Reshaping a nanobody against a stress-response A/B barrel protein

The target is a stress-response A/B barrel domain-containing protein from Micrococcaceae. The site centers on a helix running from about Pro110 to Asn121, with a neighboring helix and loops alongside. The binder is a nanobody, numbered sequentially along its chain. Every structure and outcome here is computed, and none is measured.

Target sequence: MTDDAENEREISLTRPDYGPGIVRHIVLFRYRDDIDGKDLQEIEQKFHEIQTSKRDGRPYILSIESGAQNSPEGLGQGFHQAYIVSFASQGDRNYYVGEPLITDPALYDPMHHAFKSFITNYISGQESSVLVFDLHVQAPQ

Starting nanobody: QVQLQESGGGLVQAGGSLRLSCAASGSTISRKSMGWYRQAPGKQREFVAISVLDVTLYAGSVKGRFTISRDNAKNTVYLQMNSLEPEDTAVYYCNVLRNFKNYWGQGTQVTVSA

The predicted pose of the binder on its target:
């Protein structure tokens, strides 16, 4: 393992044409009981500001959609809010997500990385306070 | 291995200012995320500020009062704390994440008296 070989691997994994096709990165948060509406507004503002992030001067995030839990089924397991971040490729998703797959800060999104630290003040200390589900959307026939 | 040494803590009156420094050794920090966290007695450690390349982000409770900055040539990160309140009393920790491992300093005590 050399630094050059690892860097070349991470460059390859983050190329915009790596794994083309729509990726939905779905994040669910379970917040602490003591957060209030001002906290929620700040969380939403900061998450949606990530939409403005650019890679090499160009936008790469197709959309960020969000909403509060609204299912009447009782199967939400206590999660309060979801975010759906959409990308044009797995490479763009890898750049956004960063660690553990991408470890070089020059090869991942600094706004999202900073947000991951910020959000720790609002989620509970339980390991299950964040649920992530990524899918690579298959095109219709 | 990265070693972190905080300095600049102390006792200050409400409304005052302090500047914390965190000197790193054993590895360069120029391309790493550097952050400040704090822990008040009986509370969990909480995020205060982070710097990732040219991006900074602050906890809502300190935004507008605290400023994180770094000097990559000196391998050092700073936290300028203005308009301090008694609620800012805590041990402040410098943090860096490298290769999936968190590195923490020993902490520096900040005490803000009413």
């Amino acid at each position: 393992m050399t630094d050059d070989a690892e860097n070349e691997r991470e460059i390859s994994l983050t190329r915009p044409d790596y794994g083309p096709g729509i990726v939905r990165h779905i994040v669910l948060f379970r917040y602490r009981d003591d957060i209030d509406g001002k906290d929620l507004q700040e969380i939403e503002q900061k998450f949606h500001e990530i939409q403005t992030s650019k890679r090499d001067g160009r936008p790469y995030i197709l959309s960020i959609e969000s909403g509060a839990q609204n299912s009447p089924e009782g199967l939400g397991q206590g999660f309060h809010q979801a975010y759906i971040v959409s990308f044009a490729s797995q490479g763009d998703r890898n750049y956004y997500v960063g660690e553990p797959l991408i470890t070089d800060p020059a090869l991942y999104d600094p706004m999202h990385h900073a947000f991951k630290s910020f959000i720790t003040n609002y989620i509970s200390g339980q390991e299950s306070s964040v649920l992530v589900f990524d899918l690579h959307v298959q095109a219709p026939q | 291995q990265v070693q972190l040494q905080e300095s600049g803590g102390g006792l200050v009156q409400a409304g005052g200012s302090l500047r914390l420094s965190c000197a790193a050794s054993g590895s360069t920090i120029s391309r790493k995320s550097m952050g400040w966290y704090r822990q008040a007695p009986g509370k969990q450690r909480e995020f205060v500020a982070i710097s990732v390349l040219d991006v900074t982000l602050y906890a809502g409770s300190v935004k507008g009062r605290f400023t994180i900055s770094r000097d990559n040539a000196k391998n050092t990160v700073y936290l300028q704390m203005n308009s301090l309140e008694p609620e800012d009393t805590a041990v402040y920790y410098c943090n860096v994440l490298r290769n999936f491992k968190n590195y923490w300093g020993q902490g520096t005590q900040v005490t803000v008296s009413a």

Initially, the binder's CDR2 and framework Phe47 lie against that helix, while CDR1 Ser33 hydrogen-bonds to the target's His113. Each round mutates the template, meaning the best design so far, and is compared with it.

Is the variant with arginine 31 to tyrosine, serine 33 to arginine and valine 52 to alanine predicted to be the better binder?

Result: No, predicted far worse, with no reliable pose. In the template, Arg31 grazes the target's Asp104 loop and Val52 rests on its Pro110 and His113. Alanine may leave a gap, and arginine may be too long to replace Ser33's hydrogen bond, but their effects cannot be separated.

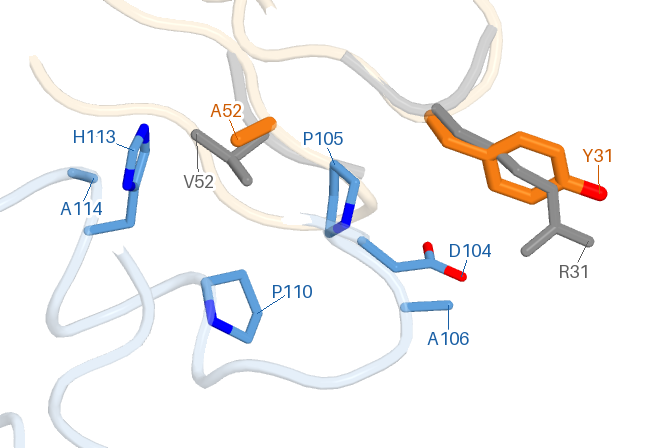
Arginine 31 to tyrosine and valine 52 to alanine near target Asp104, Pro110 and His113, overlaid on the template's pose, with old side chains gray, new ones orange and target residues blue. Each close-up shows one of several predicted models, with close polar atoms joined by dashes; only those that persist from model to model count as bonds in the text.

What consequence do isoleucine 50 to serine, valine 52 to tyrosine and tyrosine 58 to arginine have for binding?

Result: Predicted binding becomes far weaker, and no convincing complex forms. Serine gives up the nonpolar surface that Ile50 lays on the target's Ala114, tyrosine may crowd position 52, and Arg58 could bring positive charge near the target's Lys46.

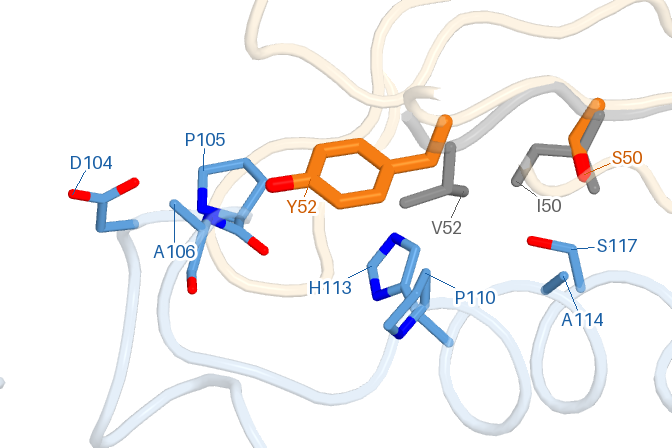
Valine 52 to tyrosine and isoleucine 50 to serine near target Pro110, His113 and Ala114, overlaid on the template's pose.

Judge arginine 31 to phenylalanine, leucine 57 to glycine and tyrosine 58 to tryptophan: does binding drop?

Result: Yes, it is predicted to drop sharply, leaving the pose uncertain. The binder's Leu57 spans the target's Lys46, Ala114 and Phe118. Glycine has no side chain to fill that space, a plausible cost, though either mutation at the more lightly engaged positions could contribute.

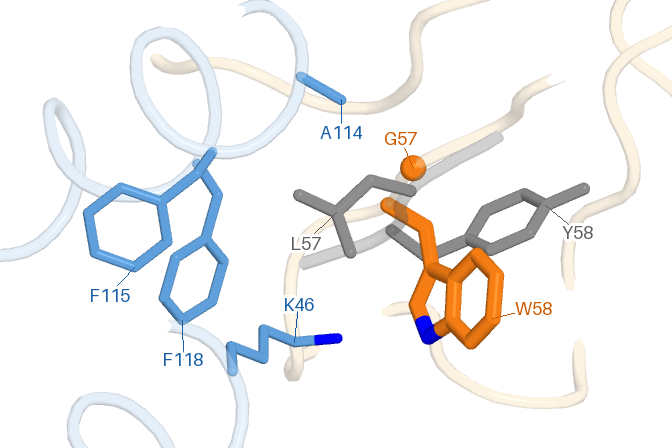
Leucine 57 to glycine and tyrosine 58 to tryptophan beside target Lys46, Ala114 and Phe118.

Do isoleucine 50 to valine and valine 55 to leucine make the binder stick better?

Result: No, they make predicted binding worse. Val50 keeps the target's Ala114 and adds Ser117, while Leu55, like the valine before it, covers Pro110 and Met111. Elsewhere some contacts appear, but the binder's Leu57 loses target Phe118 and its Phe100 loses target Glu99. These mixed changes do not clearly explain the decline.

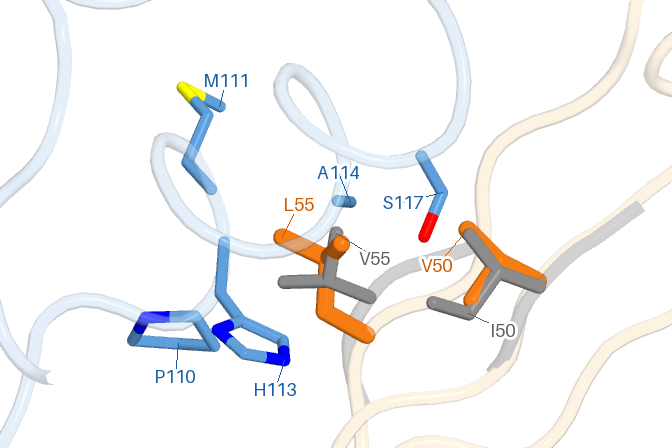
Valine 55 to leucine and isoleucine 50 to valine beside target Pro110, Met111, Ala114 and Ser117.

Do arginine 31 to asparagine and isoleucine 50 to leucine hurt binding?

Result: Yes, predicted binding suffers, and the binder has no dependable placement. Leucine branches differently from isoleucine and may sit less well on the target's Ala114. Asparagine also removes a positive charge near its Asp104, so either mutation could be responsible.

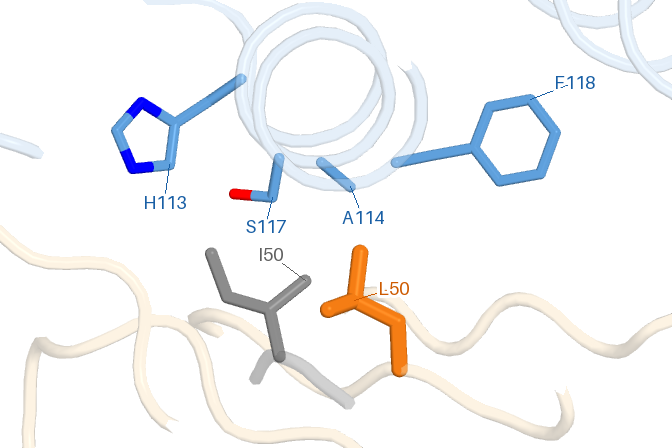
Isoleucine 50 to leucine beside target His113, Ala114, Ser117 and Phe118.

Is the variant with leucine 57 to isoleucine and alanine 59 to isoleucine predicted to bind better?

Result: No, predicted comparable, so the template stays. Ile57 retains leucine's contacts with the target's Lys46, Ala114 and Phe118. Ile59 only brushes its Phe118 and Asn121, as alanine does, and now Glu42 too. The added bulk apparently finds little to grip.

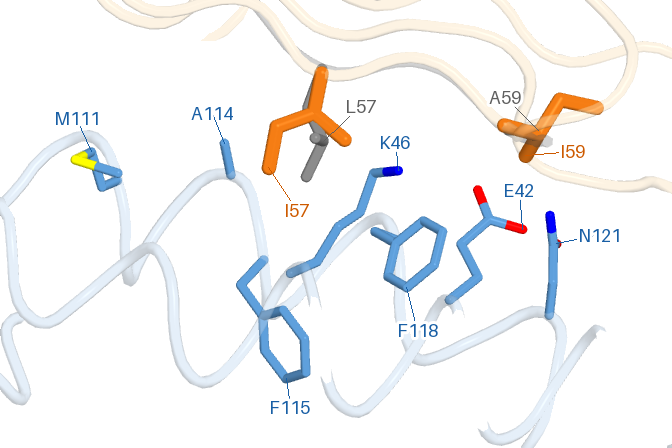
Leucine 57 to isoleucine and alanine 59 to isoleucine near target Glu42, Lys46, Phe118 and Asn121.

What do valine 55 to asparagine and leucine 57 to isoleucine do to binding?

Result: Predicted binding becomes much weaker, without a trustworthy pose. Ile57 is tolerated in the previous round, so suspicion falls on Asn55. It replaces a nonpolar side chain lying on the target's Pro110 and Met111 with an amide, for which those side chains are poor hydrogen-bonding partners.

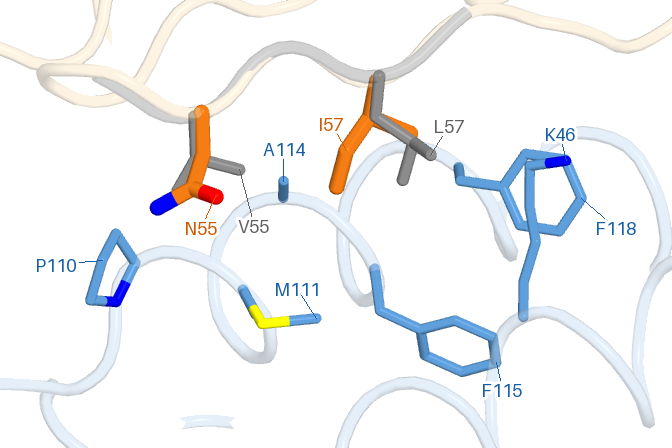
Leucine 57 to isoleucine and valine 55 to asparagine near target Pro110, Met111 and Phe118, overlaid on the template's pose.

Judge arginine 31 to valine with valine 52 to leucine: does binding fall?

Result: Yes, it is predicted to fall steeply, and the binder's position is unresolved. Leucine keeps position 52 hydrophobic but moves the branch outward, perhaps fitting poorly against the target's Pro110 and His113. Losing Arg31 near the target's Asp104 is an equally possible cause.

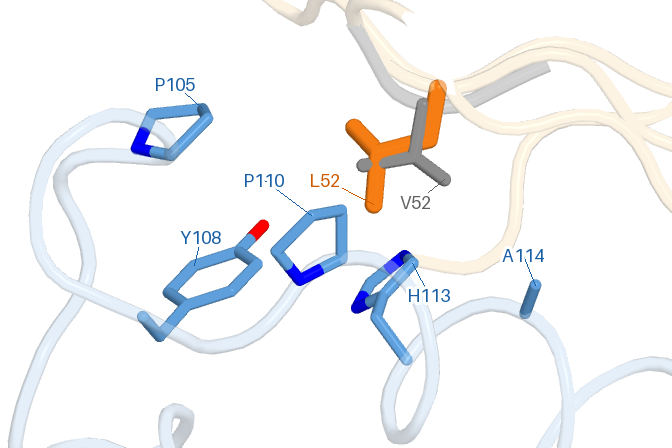
Valine 52 to leucine beside target Tyr108, Pro110 and His113.

Do arginine 31 to asparagine and tyrosine 58 to arginine help the binder hold on?

Result: No, predicted binding is far worse, with no credible docking. Both original residues touch the target only lightly, so packing explains little. Charge may matter, since a positive group leaves the vicinity of the target's Asp104 and another may arrive near its Lys46.

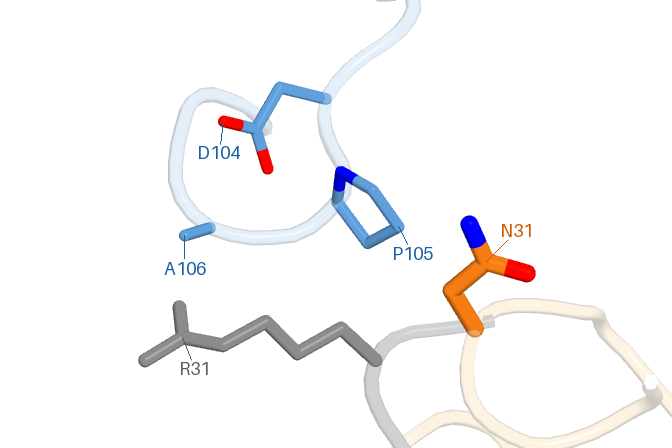
Arginine 31 to asparagine beside target Asp104, Pro105 and Ala106.

Does pairing valine 55 to threonine with leucine 57 to glycine harm binding?

Result: Yes, predicted binding suffers badly, and no firm pose emerges. Threonine resembles valine in shape but brings a hydroxyl to the target's Pro110 and Met111, while glycine would uncover its Ala114 and Phe118. Both plausibly erode the same hydrophobic patch.

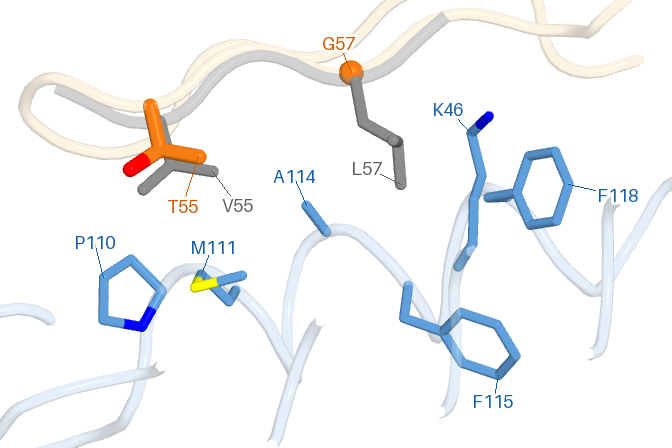
Valine 55 to threonine and leucine 57 to glycine near target Met111, Ala114 and Phe118, overlaid on the template's pose.

Is the variant with leucine 53 to arginine and leucine 97 to isoleucine predicted to be the better binder?

Result: Yes, predicted better, and it becomes the template. In CDR2, Leu53 merely skims the target's Pro105, whereas Arg53 hydrogen-bonds to the backbone of Pro105 and Tyr108 and lies against Pro110. Arginine's reach and donor groups suit exposed loop carbonyls. Position 97 in CDR3 remains barely engaged, so Arg53 is the likelier contributor, though it is not tested alone.

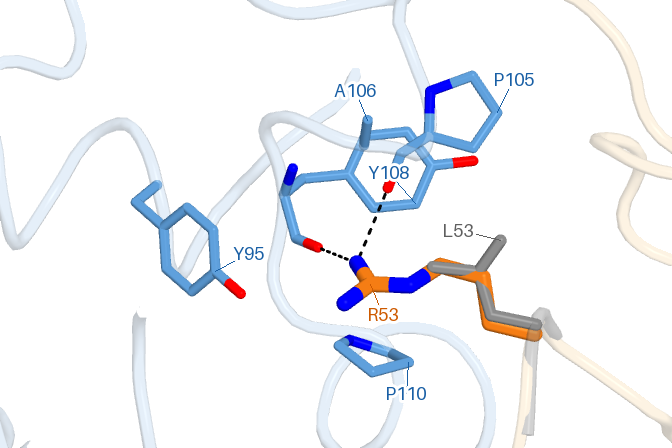
Leucine 53 to arginine beside target Pro105, Tyr108 and Pro110.

What consequence do valine 52 to isoleucine and isoleucine 97 to phenylalanine have for binding?

Result: Predicted binding becomes stronger, and both are carried forward. Ile52 keeps the target's Pro110 and His113 but loses Ala114. Where Ile97 hardly reaches the helix, Phe97 lies across its His113, Lys116, Ser117 and Thr120, suggesting that the ring fills unused space. The binder's framework Tyr37 also gains hydrogen bonds to target Ser117 and Thr120, while its Phe100 leaves target Glu99 and Pro100.

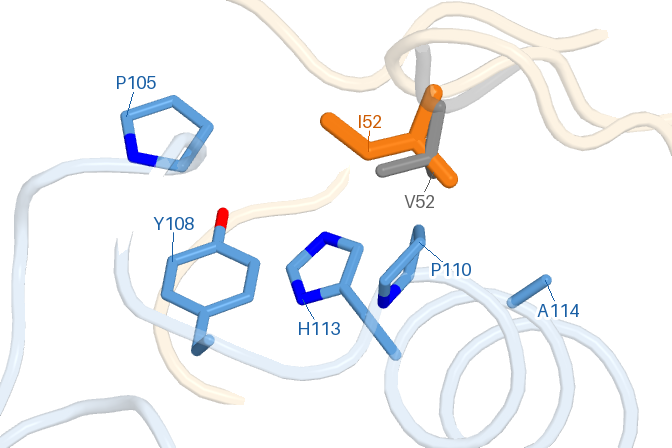
Valine 52 to isoleucine beside target Pro110, His113 and Ala114.

Judge leucine 57 to methionine, phenylalanine 100 to tryptophan and asparagine 102 to histidine: does binding drop?

Result: No, it is predicted to climb, and this variant becomes the template. Flexible Met57 extends leucine's current contacts, the target's Lys46 and Ala114, to Phe115 and Phe118. Trp100 keeps target Lys116, Ile119 and Thr120, trading Ile123 and Val130 for Gln126. His102 preserves asparagine's hydrogen bond to target Thr120 and adds packing on Ser117. Fuller coverage of the helix may explain the gain, but the credit cannot be divided.

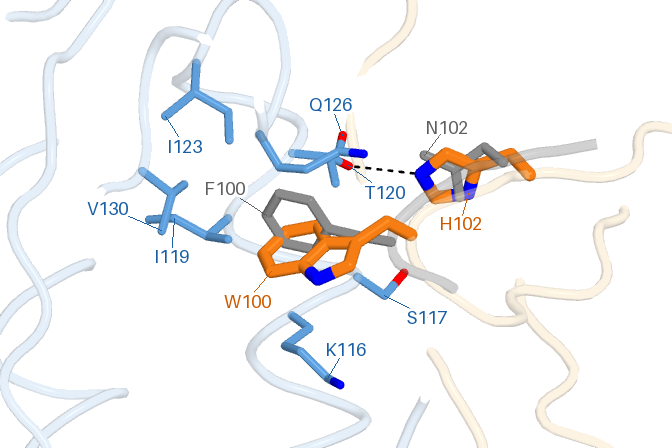
Phenylalanine 100 to tryptophan and asparagine 102 to histidine beside target Lys116, Ser117, Ile119 and Thr120.

Do phenylalanine 97 to tryptophan and arginine 98 to lysine make the binder stick better?

Result: No, they make predicted binding worse, and the template stands. Trp97 covers the same target residues as phenylalanine, and Lys98, like arginine, only grazes the target's Glu99. The binder's Ser33 loses its packing on target His113, perhaps through crowding by the larger ring, but the contacts offer little further explanation.

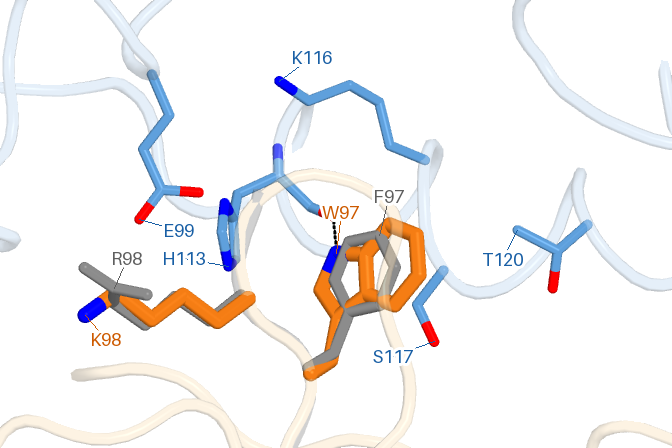
Phenylalanine 97 to tryptophan and arginine 98 to lysine near target Glu99, His113, Lys116 and Thr120.

Do isoleucine 52 to arginine and tyrosine 58 to phenylalanine hurt binding?

Result: Yes, predicted binding suffers greatly, and the pose becomes unreliable. Arginine puts a long, charged chain where Ile52 nestles against the target's Tyr108, Pro110 and His113. Tyr58's hydrogen bond to target Lys46 involves backbone and need not depend on its hydroxyl, making Arg52 the stronger suspect.

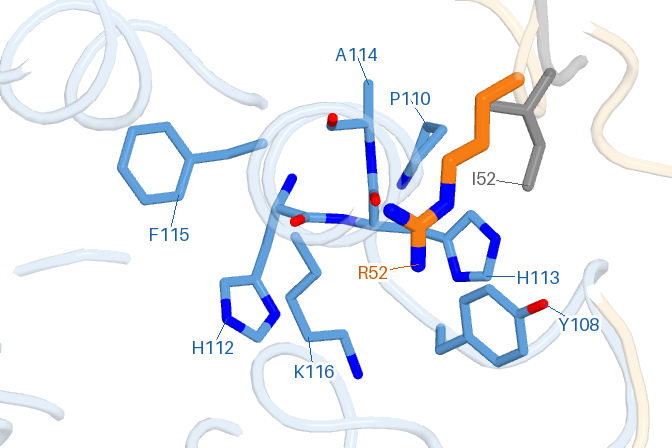
Isoleucine 52 to arginine near target Tyr108, Pro110 and His113, overlaid on the template's pose.

The best design comes from round 13 and is predicted to bind far better than the start, with a confidently modelled interface. It carries Ile52, Arg53, Met57, Phe97, Trp100 and His102.

Final nanobody: QVQLQESGGGLVQAGGSLRLSCAASGSTISRKSMGWYRQAPGKQREFVAISIRDVTMYAGSVKGRFTISRDNAKNTVYLQMNSLEPEDTAVYYCNVFRNWKHYWGQGTQVTVSA

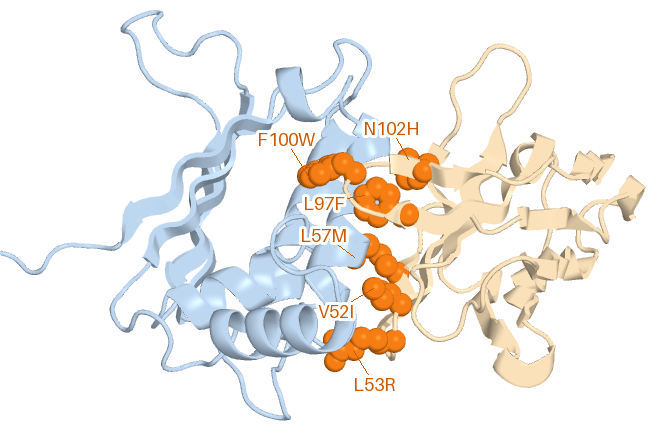
The whole final complex, with the target pale blue, the binder pale orange and side chains that differ from the start as orange spheres.

What does this target want? The predictions favor hydrophobic coverage of its helix, edged with hydrogen bonds. In the binder's CDR2, that means isoleucine at 50, compact branched isoleucine or valine at 52, valine at 55, and methionine or another sizeable nonpolar residue at 57. Arginine at 53 reaches the backbone of the target's adjoining loop. In CDR3, they favor phenylalanine at 97, tryptophan at 100 and histidine at 102, set against the target's His113 to Thr120 stretch.

They also favor retaining the binder's Ser33, Tyr37, Phe47 and Tyr58, along with Arg31, which forms a salt bridge with target Asp104 in the final model. Although these lessons come from combined mutations, the predictions argue against replacing Arg31, putting polar residues at 50 or 55, placing glycine at 57, straying from valine or isoleucine at 52, or enlarging 97 beyond phenylalanine.